A phenylalanine in a loop of the target, an AlpA family phage regulatory protein from Paraburkholderia, lies among the hydrophobic side chains of the 126-residue nanobody modified here. All structures and effects on binding are computational predictions, and none has been confirmed by experiment. Residues are numbered sequentially along each chain, not by an antibody scheme.

Target: MSAAQSAPRASLPSEGFVCRNQLLEVIPFSASTLARRVADGSFPKPIRVSKRLNAWNVRDVRAFIDSLDANA

Starting nanobody: QVQLVESGGGLVQAGGSLRLSCAASGRTSSTNLVGWFRQAPGKEREIVGAIFIVVGSTYYADSVRGRVTISRDYAQNTVYLQMNSLKPEDTAVYYCAALDSSRRGVEPFDESGWYWGQGTQVTVSS

Folding the sequences together gives this model.
């Protein structure tokens, strides 16, 4: 695999959770695109921590990224 | 497999400060998101703020914006809530909670994946 997809910047940790703003630094979505894809199931759903705070498990985000490679 | 113990609560006059502690023991490597919540009598539990441990970023509810700070002491596996300029409406039982890193976002909001402390009372007199 000589031309691997570039890894997300150091802002995606190896484990744990990220909030929406951190996620948007890693995935090239607008906030509205992210909301739409979560709603239609084309992006992993978050854990809702509160009305204004969602958290994505990094494992879900990484699986999404890996699925893009599998489709290529 | 994680136990959380809050401490630092008490009685304080309005305008005062308190520092709450949340000490974690057990499999603490699985606690990568820690939140502080509070519940006043007759009210629903609400978030005060949270810290995303690995990234280090924090979140604060509007009701406490500018008056609280969450920090962590890695050597002691302890998360702190520094509260300043306290008001009588801050009177509540304060809980820390940690989200298990195995928890994934398949379901609607659900407290079952959280480890909760027993709470510490904060009372702010006028």
């Amino acid at each position: 695999m000589s031309a691997a997809q570039s890894a997300p910047r150091a802002s995606l940790p190896s484990e744990g959770f990220v909030c929406r703003n951190q996620l948007l630094e890693v995935i090239p979505f607008s906030a509205s695109t992210l909301a739409r894809r979560v709603a239609d199931g084309s992006f992993p759903k978050p854990i809702r921590v509160s009305k204004r705070l969602n958290a994505w498990n990094v494992r879900d985000v990484r699986a999404f990224i890996d699925s893009l490679d599998a489709n290529a | 497999q994680v136990q959380l113990v809050e401490s630092g609560g008490g009685l304080v006059q309005a305008g005062g400060s308190l520092r709450l502690s949340c000490a974690a023991s057990g499999r603490t490597s699985s606690t990568n998101l820690v939140g502080w919540f509070r519940q006043a009598p007759g009210k629903e539990r609400e978030i005060v703020g949270a810290i995303f441990i690995v990234v280090g970023s924090t979140y604060y509810a509007d009701s406490v914006r500018g008056r609280v700070t969450i920090s962590r002491d890695y050597a002691q596996n302890t998360v702190y809530l520094q509260m300043n300029s306290l008001k009588p409406e801050d009177t509540a039982v304060y809980y820390c909670a940690a989200l298990d890193s195995s928890r994934r976002g398949v379901e609607p909001f659900d407290e079952s994946g959280w480890y909760w402390g027993q709470g510490t009372q904060v009372t702010v007199s006028s």

In the starting design, binder L33 (CDR1), F52 (CDR2) and L99 (CDR3) all lie against that phenylalanine, target F17. CDR3 also forms backbone hydrogen bonds to target N57 and a salt bridge to target D60. All mutations are in the binder, and each variant is built on and compared with the current lead, initially the starting design.

The R103S mutant looks like an improvement in predicted binding. This CDR3 position hydrogen-bonds to target N57 through its backbone, which serine does just as arginine did. The unchanged contact does not explain the gain, though it suggests that the long, charged side chain is dispensable. R103S becomes the current lead.

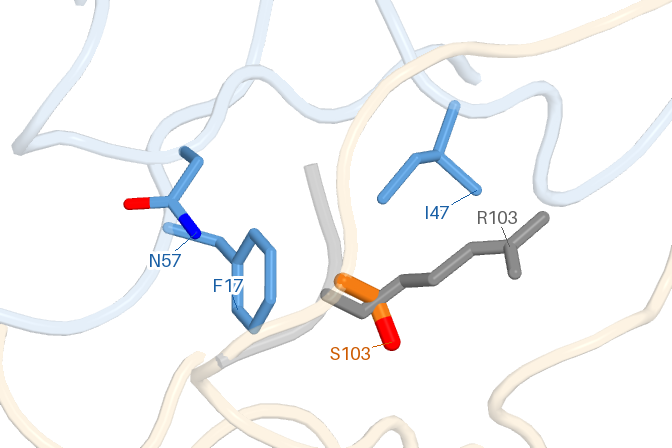
R103S near target F17, I47 and N57, with the old side chain in gray, the new one in orange and target residues in blue. Throughout, dashed lines are the polar contacts of just the one model drawn; the text counts only contacts that most of the models share.

L33A/S57P is predicted to weaken binding sharply and is discarded. In the lead, binder L33 rests on target F17 and binder S57, in CDR2, hydrogen-bonds to target Q22. The variant has no reliable bound structure. Alanine shortens a hydrophobic side chain and proline removes a hydroxyl while constraining the backbone, so either could be responsible.

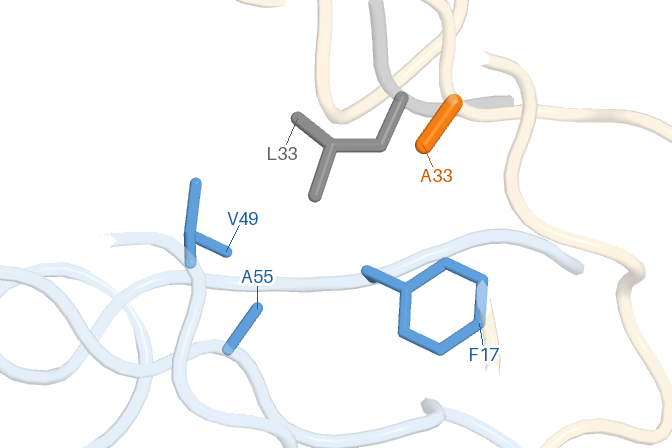
L33A near target F17, V49 and A55.

The complex bearing S101A is predicted to be about as tight as that of the current lead, which is retained. The backbone hydrogen bond from this CDR3 position to target N57 persists, so the serine hydroxyl appears to contribute little.

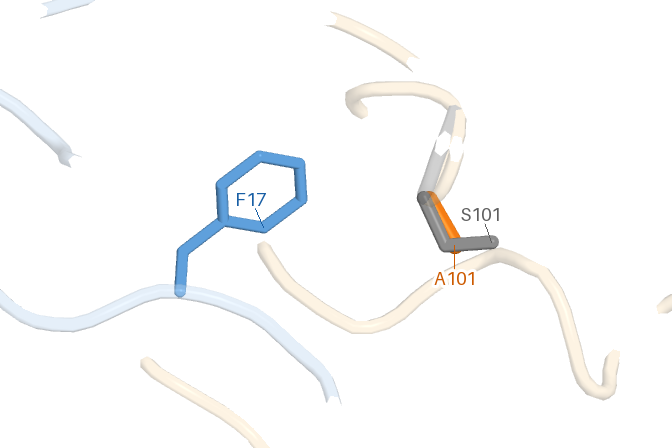
S101A beside target F17.

S103V and the current lead are equivalent in predicted binding. Valine keeps the backbone bond to target N57 and adds packing against target I47, evidently without net benefit. Serine stays.

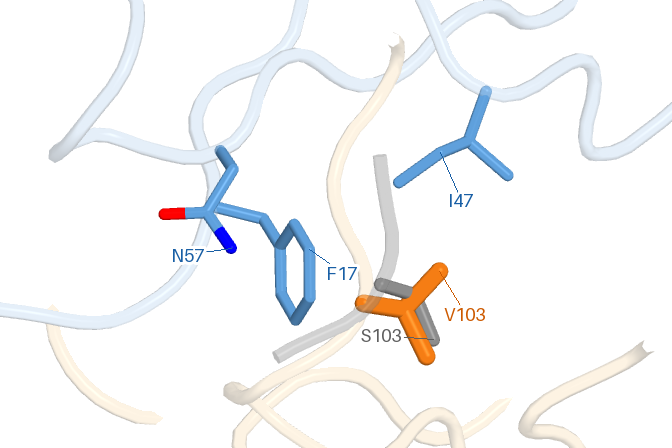
S103V near target F17, I47 and N57.

The F52R/S57H mutant looks like a large step backward in the modelling and is dropped. Binder F52 normally contacts target F17, V18, C19, L53 and A55, but the variant cannot be placed with confidence. A charged arginine probably suits this nonpolar patch poorly, although histidine may also disturb the bond from binder position 57 to target Q22.

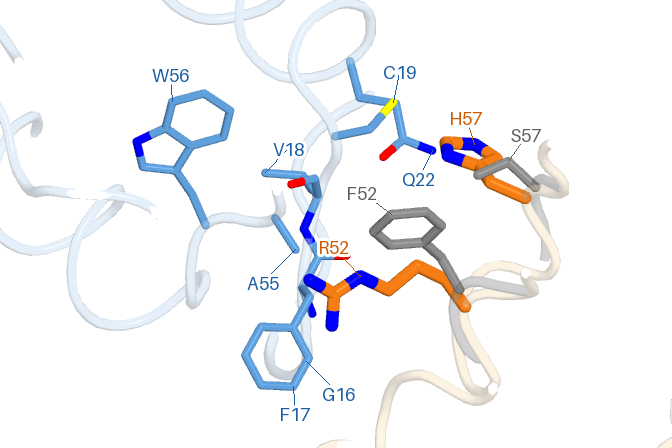
F52R/S57H laid onto the earlier design's pose, near target F17, V18, C19, Q22 and A55.

S101V/R104G is computed to weaken binding greatly and is not kept. Binder V101 retains the backbone bond to target N57 and gains contact with target F17. Binder R104, in CDR3, only grazes target I47 and D60 in this lead's model, and glycine makes no lasting contact. These small changes do not account for the loss, but removing a positive charge near D60 or loosening the loop could contribute.

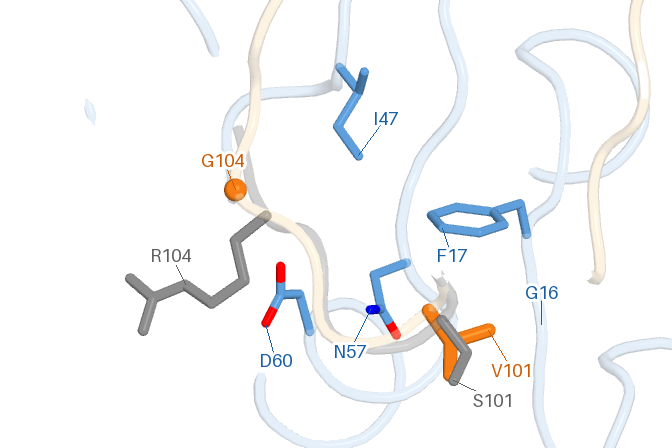
S101V/R104G near target G16, F17, I47, N57 and D60.

With N32G/G56D, the modelled complex is likely tighter than with the current lead. Binder N32, in CDR1, lay against target G16 and F17, whereas glycine only brushes F17, and neighboring binder L33 also loses its packing there. Position 56, in CDR2, has no persistent target contact as either residue. The contacts do not explain the gain, although glycine might let CDR1 adopt a more comfortable conformation. Both mutations are carried forward.

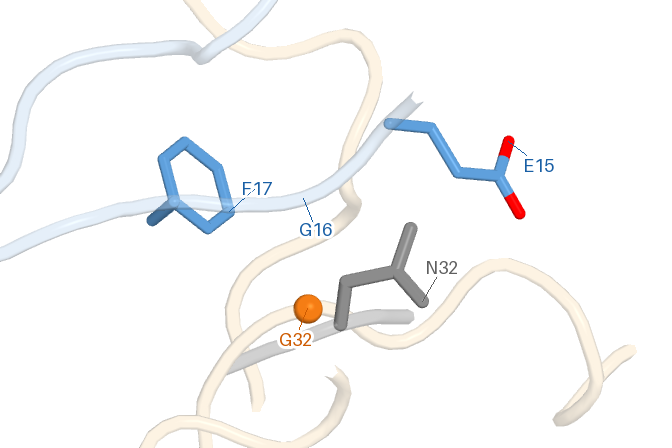
N32G near target E15, G16 and F17.

Against the new lead, F52W/S103N is far weaker in the predictions and is rejected. No dependable pose remains to show the fate of the hydrophobic contacts of binder F52 or the bond from binder S103 to target N57. Since position 103 accommodates arginine, serine and valine, the bulkier ring at 52 is the likelier cause, though it is not tested alone.

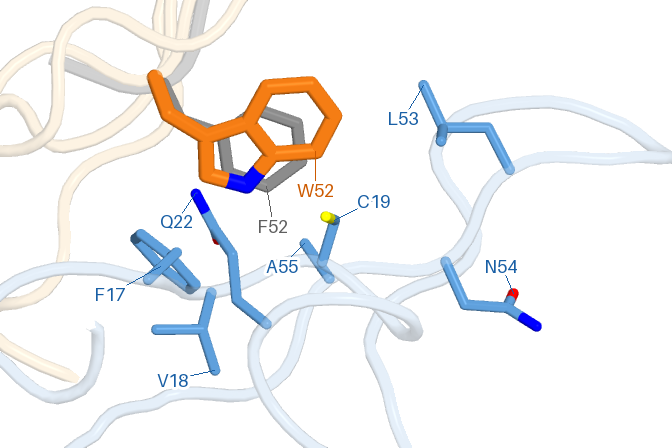
F52W near target F17, V18, C19, L53 and A55.

The F52S/L99F mutant appears to be a severe setback for predicted binding, and the lead stands. Again no trustworthy complex emerges. Serine would leave the patch under binder F52 largely uncovered, while phenylalanine may crowd the place where binder L99 meets target F17 and I47. The two effects cannot be separated.

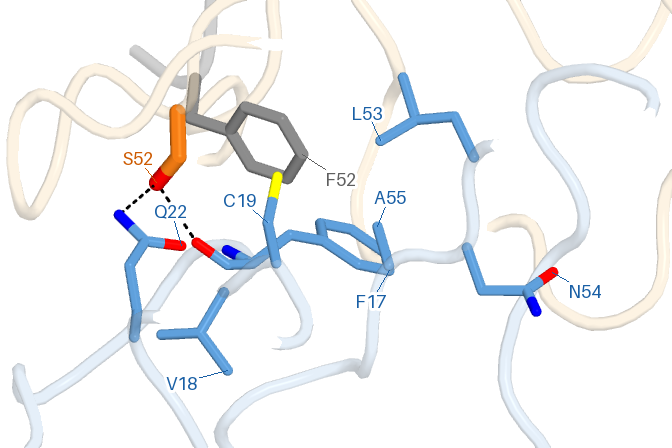
F52S near target F17, V18, C19, L53 and A55.

G32E/R104K is predicted to weaken binding and is set aside. Binder E32 reaches target E15, G16 and F17, but brings its negative charge close to that of E15. In this lead, binder R104 lies against target N57 and forms a salt bridge with target D60, despite the nearby positive charge of target R59. Lysine loses the bridge and only skims target I47 and D60. Both electrostatic changes plausibly outweigh the added packing, which includes binder L33 on target F17 and binder V55 on target Q22.

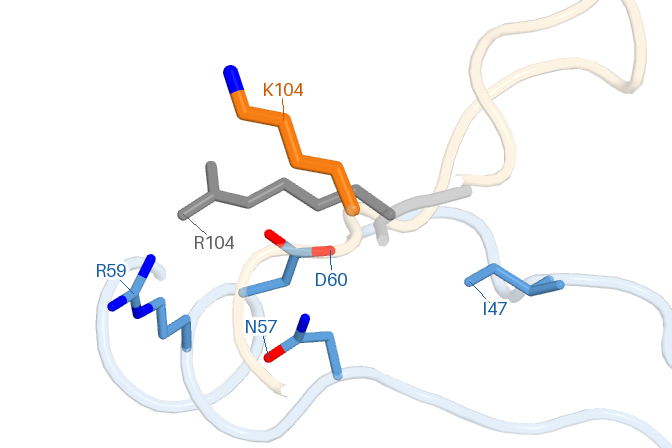
R104K near target I47, N57, R59 and D60.

The complex bearing V55W/D100Y is likely looser, by prediction, than that of the current lead, which is kept. In CDR2, binder V55 touches target P13, and tryptophan extends this to target S11, V18 and Q22. Binder S30 also gains a hydrogen bond to target E15, while CDR3 position 100 has only marginal contact with target F17 before and after. The broader interface does not explain the decline, and neither mutation can be singled out.

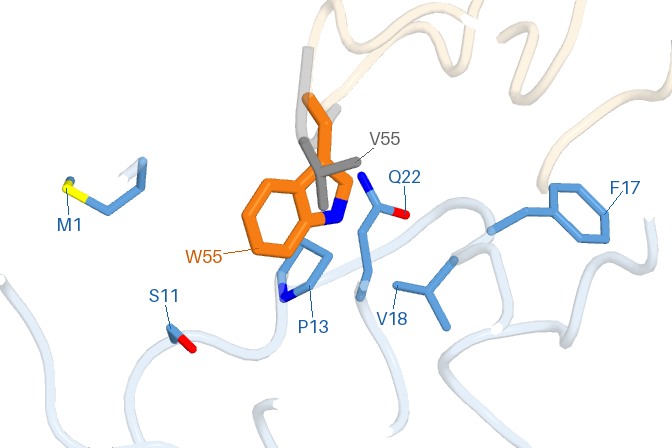
V55W near target S11, P13, V18 and Q22.

S57T versus the current lead is a tie in computed binding. Threonine preserves the hydrogen bond to target Q22 and packs against that residue, as binder V55 now does too. The extra methyl group seems to be tolerated without helping, and it is not adopted.

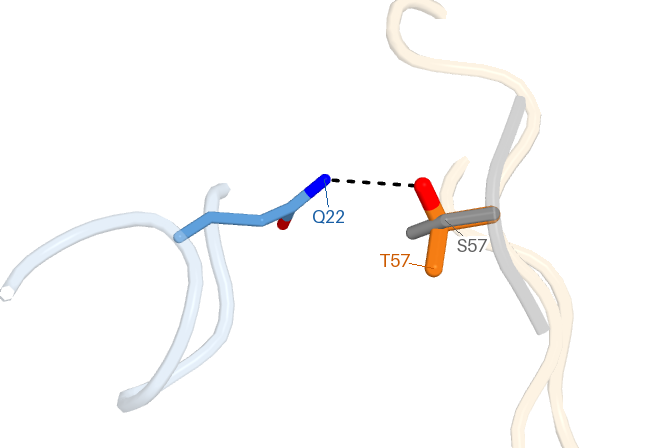
S57T beside target Q22.

The A50Q/S102G mutant looks like a major step backward in predicted affinity and is abandoned. Binder A50 (CDR2) lightly touches target L53, and binder S102 (CDR3) is at the margin of target N57 and R59. The variant yields no reliable pose, which such slight contacts do not explain. Glutamine may lack room, or glycine may destabilize the loop that bonds to N57.

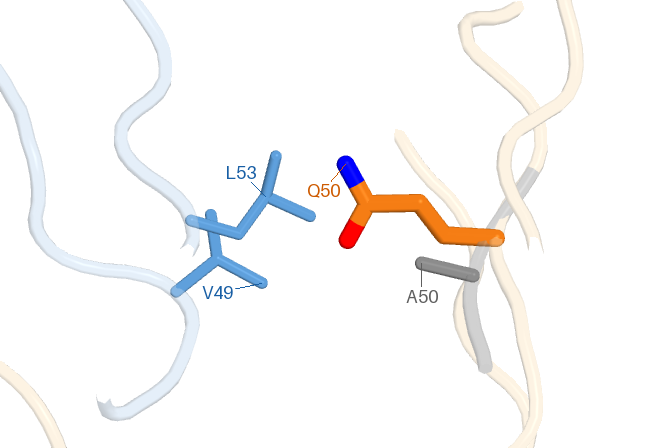
A50Q near target V49 and L53.

V55I is predicted to leave binding essentially unchanged. Isoleucine keeps the contact with target P13 and reaches target Q22, but a slightly larger aliphatic group apparently adds little here. Valine remains.

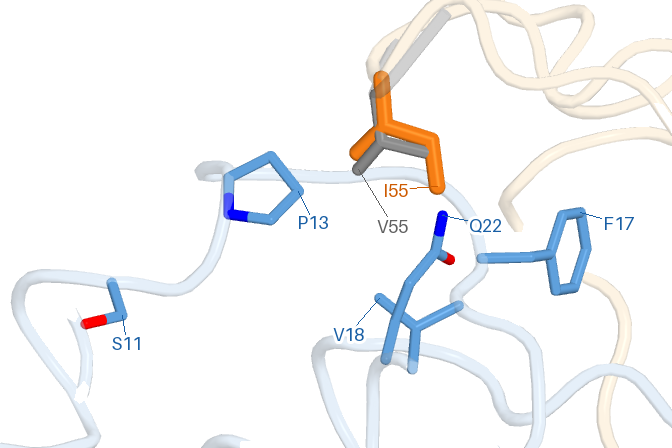
V55I near target P13, V18 and Q22.

With S57Y/G105F, the modelled complex is likely no different in strength from the current lead. Binder Y57 trades the hydrogen bond to target Q22 for packing on target C19 and Q22, and binder V55 also meets Q22. In CDR3, F105 rests on target K45 and P46, which glycine scarcely reached. The new packing may offset the lost bond, which seems not to be indispensable. Neither mutation is retained.

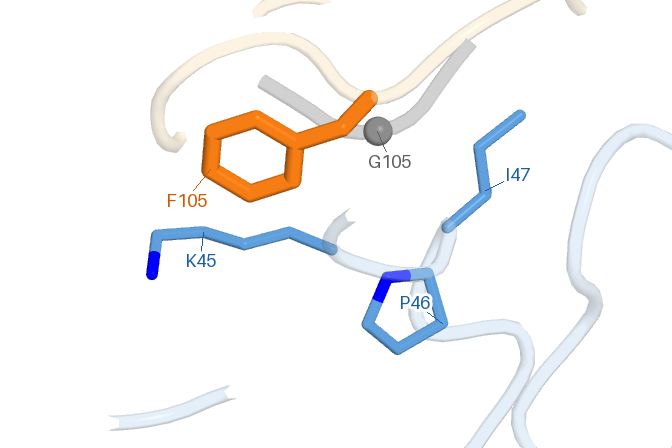
G105F near target K45, P46 and I47.

Relative to the current lead, L99D is much weaker in predicted binding and is discarded. Leucine packs against target F17 and I47, whereas the aspartate variant has no credible bound structure. This single change points to the cost of replacing a hydrophobic contact with a carboxylate, which would have to shed water without finding a charged partner.

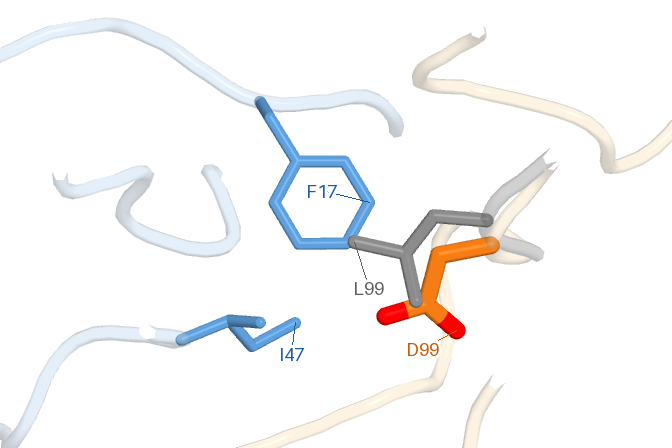
L99D near target F17 and I47.

The L33P mutant looks like a large loss in modelled binding and is also dropped. In this lead, binder L33 only brushes target F17, V49 and A55. Proline packs on F17 and binder T31 gains contact with target E15, but the hydrogen bond from binder S57 to target Q22 disappears. These shifts suggest that proline distorts the backbone and disturbs neighboring loops.

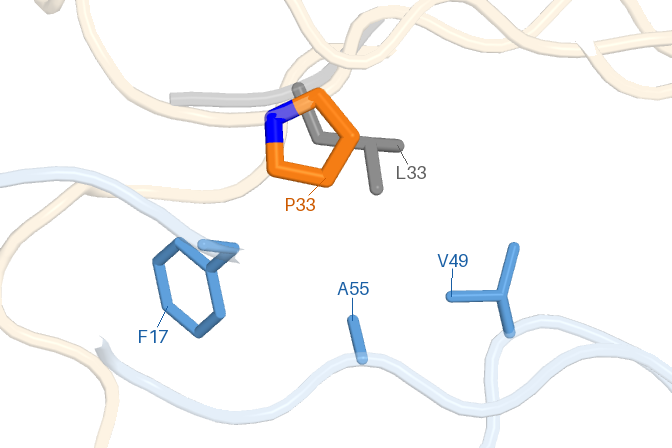
L33P near target F17, V49 and A55.

V54A/S101L is predicted to strengthen binding. In CDR2, alanine keeps the contact of binder V54 with target P13 but gives up the one with target E15. Binder L101 now packs against target E15 and G16 while preserving the backbone bond to target N57, and binder V55 gains target Q22. Leucine may cover surface that serine and alanine cannot reach, though the gain belongs to the pair. Both mutations are kept.

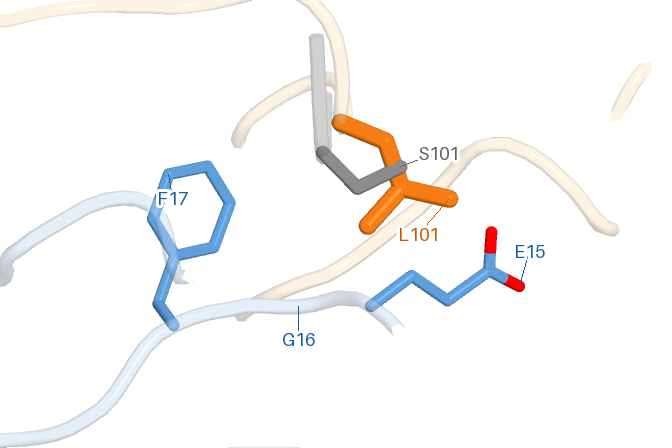
S101L near target E15, G16 and F17.

The best design is therefore N32G/V54A/G56D/S101L/R103S, which has a confidently modelled interface and is predicted to bind far better than the starting nanobody.

Final nanobody: QVQLVESGGGLVQAGGSLRLSCAASGRTSSTGLVGWFRQAPGKEREIVGAIFIAVDSTYYADSVRGRVTISRDYAQNTVYLQMNSLKPEDTAVYYCAALDLSSRGVEPFDESGWYWGQGTQVTVSS

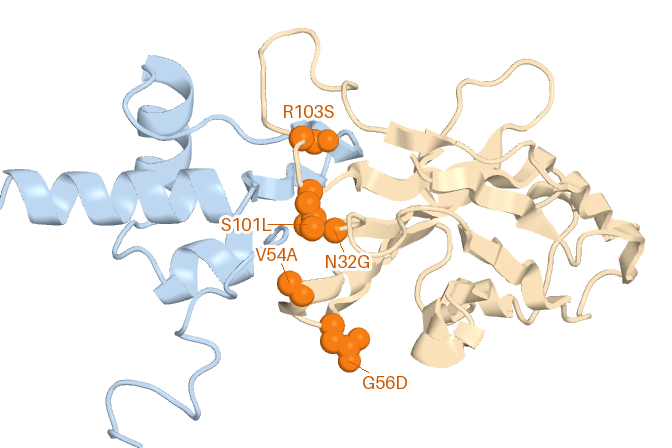
The final complex, with the target in pale blue, the binder in pale orange and side chains that differ from the start as orange spheres.

For this target, the predictions favor hydrophobic cover around F17, supplied by binder F52 and L99. Aspartate at 99 is strongly disfavored on its own, and every replacement of F52 fares badly, albeit always alongside a second mutation. Binder Y59 on target L53, W114 on target V49 and framework I47 on target S50 extend the interface but are untested.

In CDR3, the predictions favor keeping the backbone bonds to target N57, with serine or valine at 103, and arginine at 104 facing target D60. Leucine at 101 is favored together with alanine at 54, and glycine at 32 together with aspartate at 56. A modest aliphatic side chain at 55 suffices for target P13, as does serine or threonine at 57 for target Q22. Proline at 33 is best avoided, as, more tentatively, are an acidic residue near target E15 and the combination of glutamine at 50 with glycine at 102. Added contact area alone does not reliably improve predicted binding.